# Editing a minibinder against a Syntrophobacteraceae rubrerythrin domain protein

The target is a rubrerythrin diiron-binding domain-containing protein from Syntrophobacteraceae.

Target sequence: MLFCFNAAEVFQIAIEIEENGKAFYDKAQKLIQDAGVKALFADLATQEVEHKKRFEALKAQLPQKASEATVSDPNDELYAYLRMMADQHVFVSGSAVDEQLAQIKTAADALKLAIQFEKDSVLFFLSMQDATCDDKGRDLIQLLVKEEQEHLKRLSLELRKLGR

Starting minibinder: DKLFDQARLFEAFLERFHDFFAKKANSSSLKRLAKQFPRFFKRHIRQLAEIAGEDDEEKFEKLVKEIKDLAKQYFDVFLLLLELEEL

This is the structural model for those sequences.
Amino acid sequence: MLFCFNAAEVFQIAIEIEENGKAFYDKAQKLIQDAGVKALFADLATQEVEHKKRFEALKAQLPQKASEATVSDPNDELYAYLRMMADQHVFVSGSAVDEQLAQIKTAADALKLAIQFEKDSVLFFLSMQDATCDDKGRDLIQLLVKEEQEHLKRLSLELRKLGR
Amino acid sequence: DKLFDQARLFEAFLERFHDFFAKKANSSSLKRLAKQFPRFFKRHIRQLAEIAGEDDEEKFEKLVKEIKDLAKQYFDVFLLLLELEEL
Repeated sequence: MLFCFNAAEVFQIAIEIEENGKAFYDKAQKLIQDAGVKALFADLATQEVEHKKRFEALKAQLPQKASEATVSDPNDELYAYLRMMADQHVFVSGSAVDEQLAQIKTAADALKLAIQFEKDSVLFFLSMQDATCDDKGRDLIQLLVKEEQEHLKRLSLELRKLGR
Repeated sequence: DKLFDQARLFEAFLERFHDFFAKKANSSSLKRLAKQFPRFFKRHIRQLAEIAGEDDEEKFEKLVKEIKDLAKQYFDVFLLLLELEEL
């Protein structure tokens, strides 16, 4: 039998990261002029809303008492690692988004920051697969990781276009 | 007994796989991913050893497949991040 640690807290962190990512994409669109990058950011903002909804659905499936941190992680190693990965995420807080936006001067600046956000998200979500208690939860997280990888590919292509 | 031998061989394979990641990890994102891999496989190797002790071949094969699928996902992510570091 698999025991999950405090997954509600982890999913809440993921929800907040997706909210901050959407805010970044929405605000960054207003700072840049490149039509291709603006369209990409608009699409990615929409996908962050979908990802947030999926994390909300996963969190909602948890028993009431599980949200009160009674999940087995005998060595506390998984939770500590997930917490560290979340703390290192570029958009872990809303104030981090505003601080980073202030540094954007070009479309390339915005793309590089978006790439950092997606890299941090891929790493965090990949580690969350160990936090799910069943195959359906793990499969959903796995799908989200693949979608974030596609975000990275699209962003990198746009960045290469600008360097030409 | 057979399952214990298979579990030991699989663990050695995963450790060698991790050594490959560690040698190739030349950026902060790649180093973070390389550190994540052994945490994942330690949990699953313990579980695999328990199933080997129960001598449940069906559960054993199922878990091996799950570990392989997840390891492949880690590898796919590693390759993507490595390719992006060339930009």

Binding has not been measured; all structures and outcomes here are computational predictions.

## Round 1: E66D and L84K

E66D and L84K, both in binder helix 3, rank far lower than the starting design and are dropped. Originally, Glu66 lies near the similarly charged target Asp135, and Leu84 rests against target Lys119 and Leu152. The variant cannot be placed reliably, so its contacts are unknown. Lysine may be unwelcome beside Lys119, while aspartate retains the negative charge at position 66.

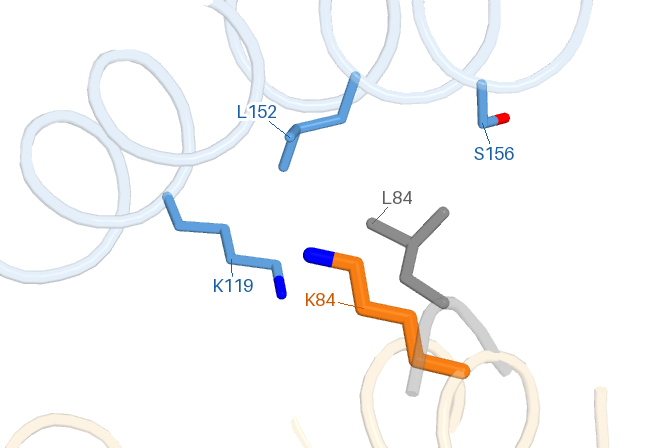
L84K overlaid on the earlier pose, with the old side chain gray, the new one orange, and target Lys119, Leu152 and Ser156 blue. The close-ups each come from a single predicted structure, whose polar contacts are dashed; only those that persist from model to model count as bonds in the text.

## Round 2: F40I and E66R

With F40I and E66R, the design ranks higher and becomes the running best. Binder position 40, in helix 2, only grazes target Asp130 with either side chain. Arg66 removes the acidic pairing with target Asp135 and lies against target Arg138, despite their shared charge. Binder Arg43 also gains contact with target Phe3. Relief of acidic repulsion may help, although neither edit is tested alone.

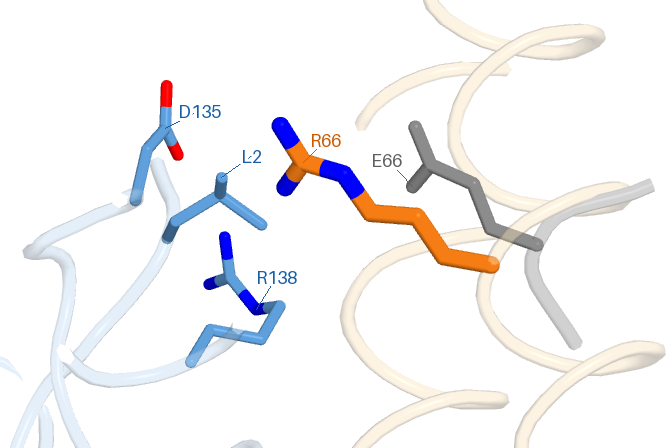
E66R with target Leu2, Asp135 and Arg138.

## Round 3: R32H and R39E

The helix 2 edits R32H and R39E are inferior by the score, so the running best stands. Arg32 forms a salt bridge with target Asp120 and touches Leu123; the shorter histidine meets target Met84 instead. Glu39 gives up the contact of Arg39 with target Tyr81. These losses plausibly outweigh a new salt bridge between binder Arg66 and target Asp135.

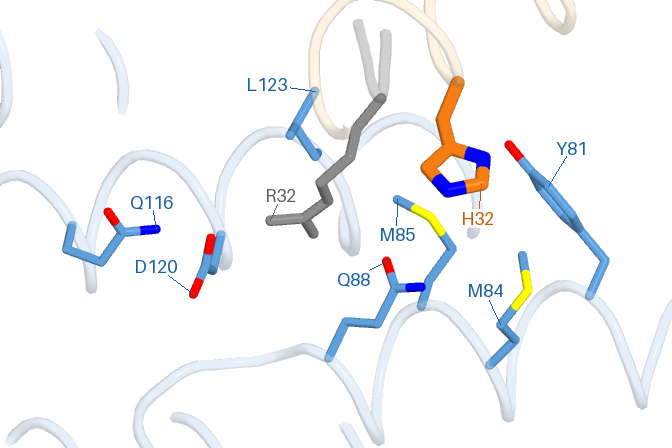
R32H with target Met84, Asp120 and Leu123.

## Round 4: L33M and L80I

L33M and L80I rank far lower and are discarded. In helix 2, Met33 still touches target Leu123, and in helix 3, Ile80 still meets target Gln149, Leu152 and Lys153. The unchanged contacts do not explain the drop, though leucine's particular shape may matter at either site.

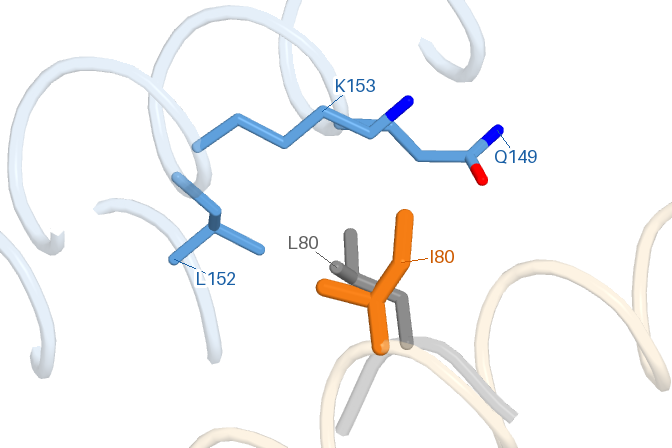
L80I with target Gln149, Leu152 and Lys153.

## Round 5: S29W and Q36W

S29W and Q36W rank about level with the running best and are not kept. In helix 2, Ser29 only skims target Gln116, Lys119 and Leu123, whereas Trp29 lies against them and hydrogen-bonds to Asp120. Trp36 preserves the glutamine's contact with target Tyr81, but binder Arg39 loses its own. The added bulk brings no net predicted benefit.

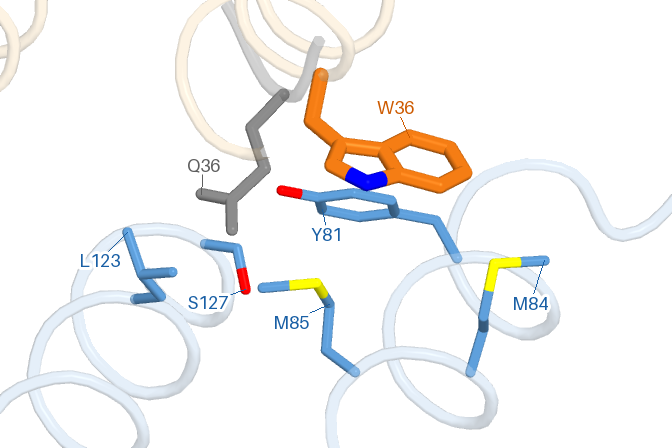
Q36W with target Tyr81, Met84 and Ser127.

## Round 6: R32Q and L84G

Combining R32Q with L84G is far inferior by the score, and neither is retained. Gln32 trades target Asp120 and Leu123 for contact with Met85 and a hydrogen bond to Gln88. Gly84 has no side chain to reach target Lys119 and Leu152. The lost salt bridge, lost packing and glycine's tendency to destabilize helices could all contribute.

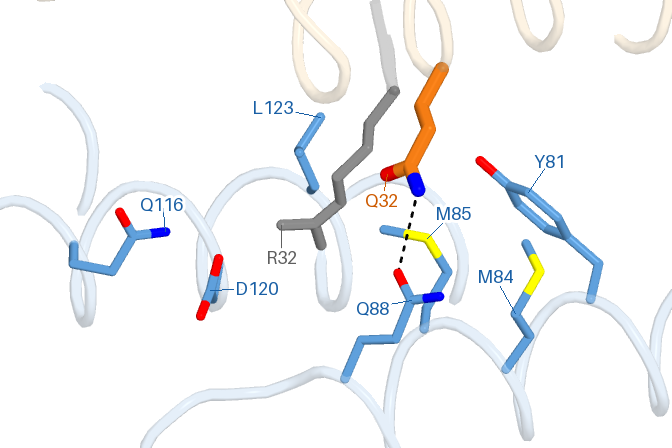
R32Q with target Met85, Gln88 and Asp120.

## Round 7: L33T and H44Q

The variant carrying L33T and H44Q ranks far lower and is set aside. Both helix 2 positions keep their partners: Thr33 touches target Leu123, and Gln44 hydrogen-bonds to target Asp130. Binder Arg43 leaves target Phe3 for the backbone of Ser72. Threonine, smaller and more polar than leucine, may cover Leu123 less well, but its effect is not isolated.

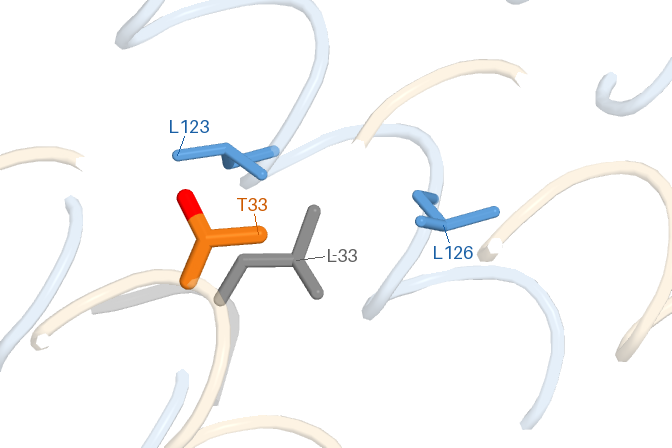
L33T with target Leu123 and Leu126.

## Round 8: R32A and Q36E

R32A and Q36E rank lower, leaving the running best unchanged. Ala32 loses both the salt bridge to target Asp120 and the contact with Leu123, while Glu36 stays against target Tyr81. The contacts point toward the missing arginine, although the added negative charge may also cost something.

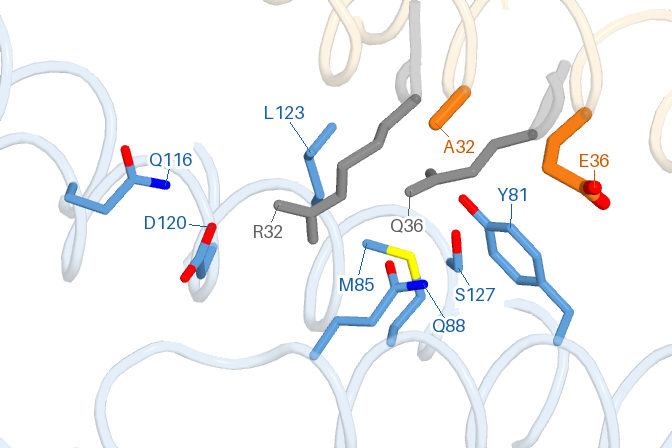
R32A and Q36E with target Tyr81, Asp120 and Leu123.

## Round 9: D76E and L80A

In helix 3, D76E and L80A prove inferior by the score and are dropped. Either acid at position 76 only brushes target Gln149. Leu80 fits against target Gln149, Leu152 and Lys153, whereas alanine scarcely reaches Gln149, suggesting that this patch needs a larger nonpolar side chain.

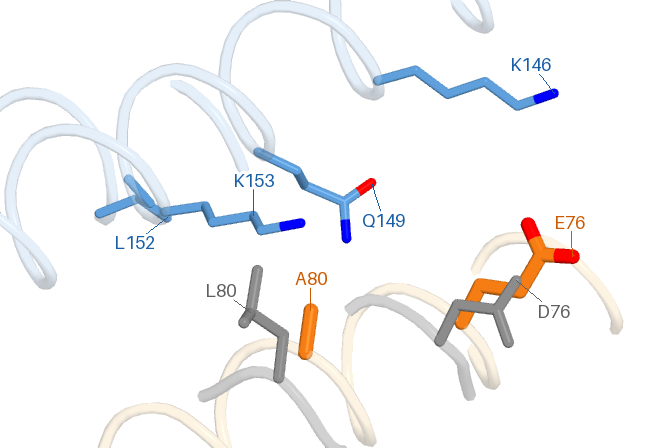
L80A and D76E with target Gln149, Leu152 and Lys153.

## Round 10: Q73R and D76L

Q73R and D76L rank far lower and are not carried forward. Gln73, in helix 3, hydrogen-bonds to target Gln129 and the backbone of Gln142, while Asp76 is peripheral. No dependable placement emerges for the variant. Arginine may be unable to reproduce the glutamine's bonding geometry, and Leu76 may leave a nonpolar group exposed.

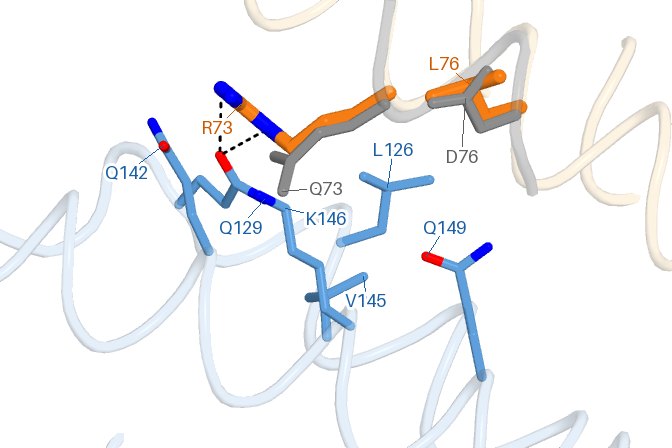
Q73R and D76L with target Gln129, Gln142 and Gln149.

## Round 11: R39V and L87I

R39V and L87I are superior by the score and join F40I and E66R in the running best. Arg39 lies against target Tyr81, whereas Val39 meets Met84. Binder Gln36 and Ile40 also gain contact with Met84, and binder Gln47 hydrogen-bonds to the backbone of target Phe3. In the terminal loop, Ile87 keeps the leucine's contact with target Arg160. A largely nonpolar cluster around Met84 may explain the gain, though the edits are not separated.

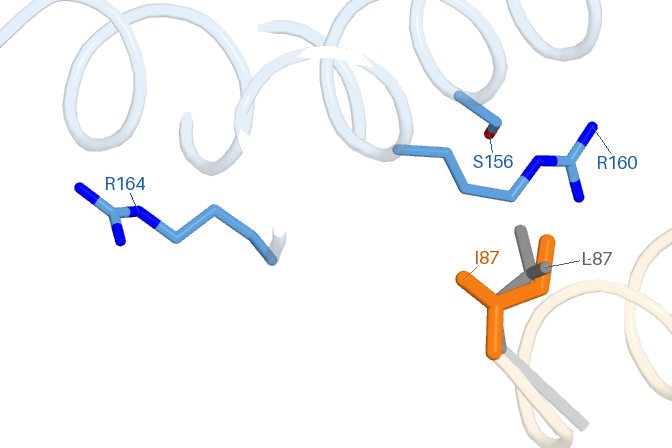
L87I with target Ser156, Arg160 and Arg164.

## Round 12: K62A and L63F

Against the new running best, K62A and L63F rank lower and are rejected. Lys62 and Leu63, in helix 3, both touch target Leu2, and neither replacement holds a stable target contact. The cluster around target Met84 also disappears, suggesting that the effect extends to how helix 2 sits.

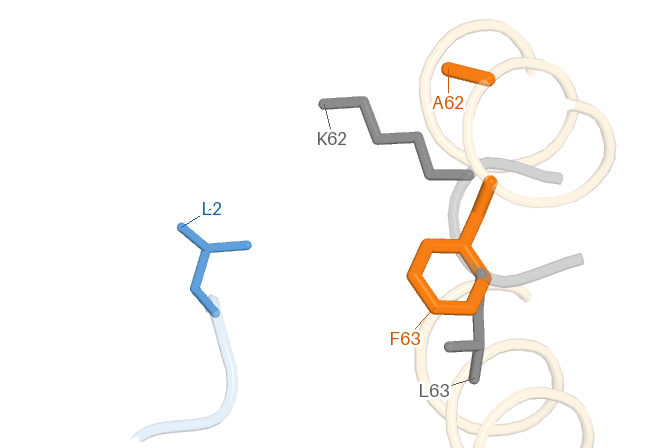
K62A and L63F with target Leu2.

## Round 13: R66E and L84D

Introducing R66E and L84D makes the design far inferior by the score, so both are discarded. In the running best, Arg66 touches target Leu2 and Arg138, hydrogen-bonds to the Phe3 backbone and forms a salt bridge with Asp130. Glu66 loses these contacts and sits near the acidic target Asp135. Asp84 gains a salt bridge to target Lys119 and a hydrogen bond to Ser156, but loses Leu152. The new polar bonds apparently cannot offset the repulsion and lost contacts.

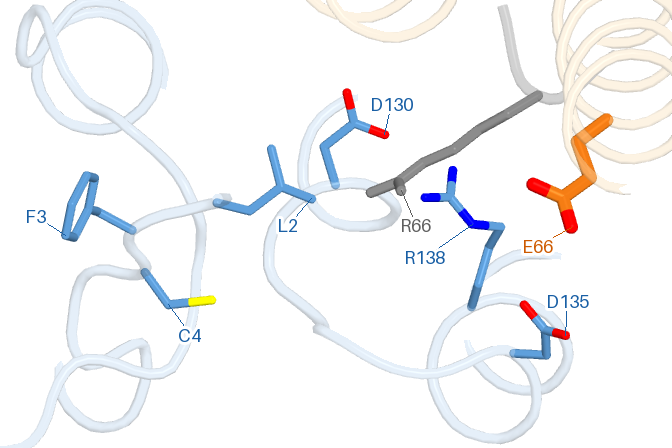
R66E with target Phe3, Asp130, Asp135 and Arg138.

## Round 14: L33K and V39L

L33K and V39L rank far lower, and the running best stands. Lys33 still touches target Leu123 and adds Met85, but neighboring binder Arg32 loses target Asp120 and Leu123. Leu39 leaves target Met84 and only grazes Glu77. A charge at position 33 may displace Arg32, while leucine may fit the Met84 cluster less well than valine.

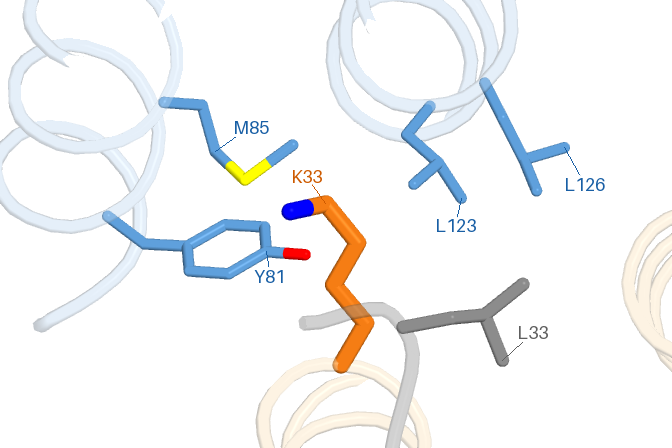
L33K with target Met85, Leu123 and Leu126.

## Round 15: R43K and Y74E

R43K with Y74E is far inferior by the score and is not kept. Arg43, in helix 2, rests against target Phe3 and forms a salt bridge with Glu77; lysine makes only glancing contact with target Phe3 and Asp130. In helix 3, Glu74 still meets target Leu126, but replaces an aromatic ring with a charge beside that nonpolar residue. The Met84 cluster is lost too, and either edit could be responsible.

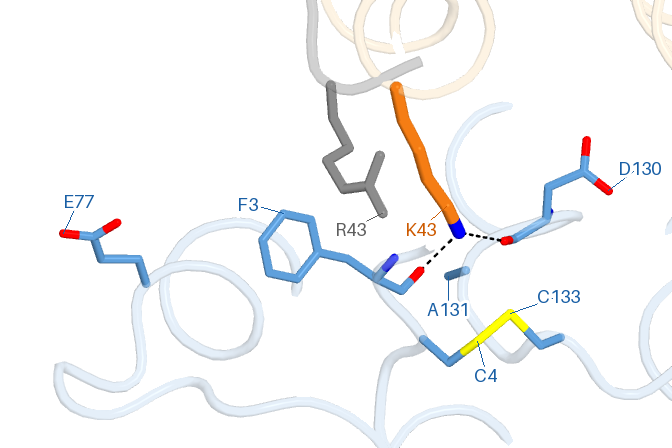
R43K with target Phe3, Glu77 and Asp130.

## The design with R39V, F40I, E66R and L87I

The overall best design comes from round 11. It carries R39V, F40I, E66R and L87I, ranks far higher than the start and has a confidently predicted interface.

Final sequence: DKLFDQARLFEAFLERFHDFFAKKANSSSLKRLAKQFPVIFKRHIRQLAEIAGEDDEEKFEKLVKRIKDLAKQYFDVFLLLLELEEI

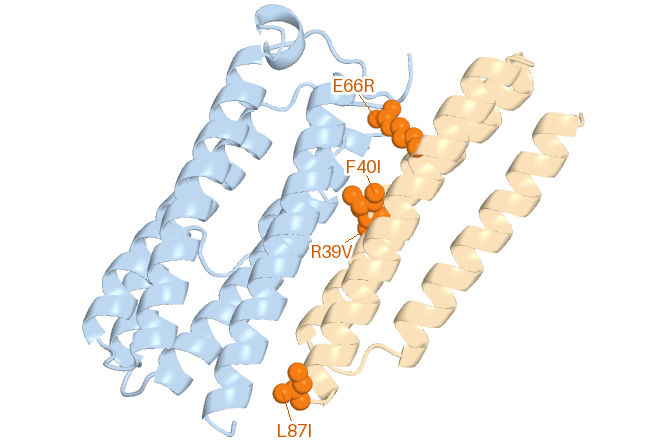
The final complex, with the target pale blue, the binder pale orange and side chains that differ from the start as orange spheres.

## What the predictions favor

Binder helices 2 and 3 carry the modelled interface. Because edits come in pairs, preferences at individual positions are inferences.

The predictions favor nonpolar packing: Leu33 against target Leu123, Tyr74 against target Leu126, and Leu80 and Leu84 around target Leu152. The compact, branched Val39 and Ile40 suit target Met84, while Lys62 and Leu63 cover target Leu2.

Around this packing, they favor arginines at binder positions 32, 43 and 66, reaching target Asp120, Glu77 and Asp130 respectively, and a glutamine at 73 to hydrogen-bond with target Gln129.

They disfavor acids at binder position 66, charges at 33, 74 or 84, and shortened side chains at 32, 80 or 84. Even conservative leucine replacements can rank far lower, and extra bulk or new polar bonds do not necessarily improve predicted binding.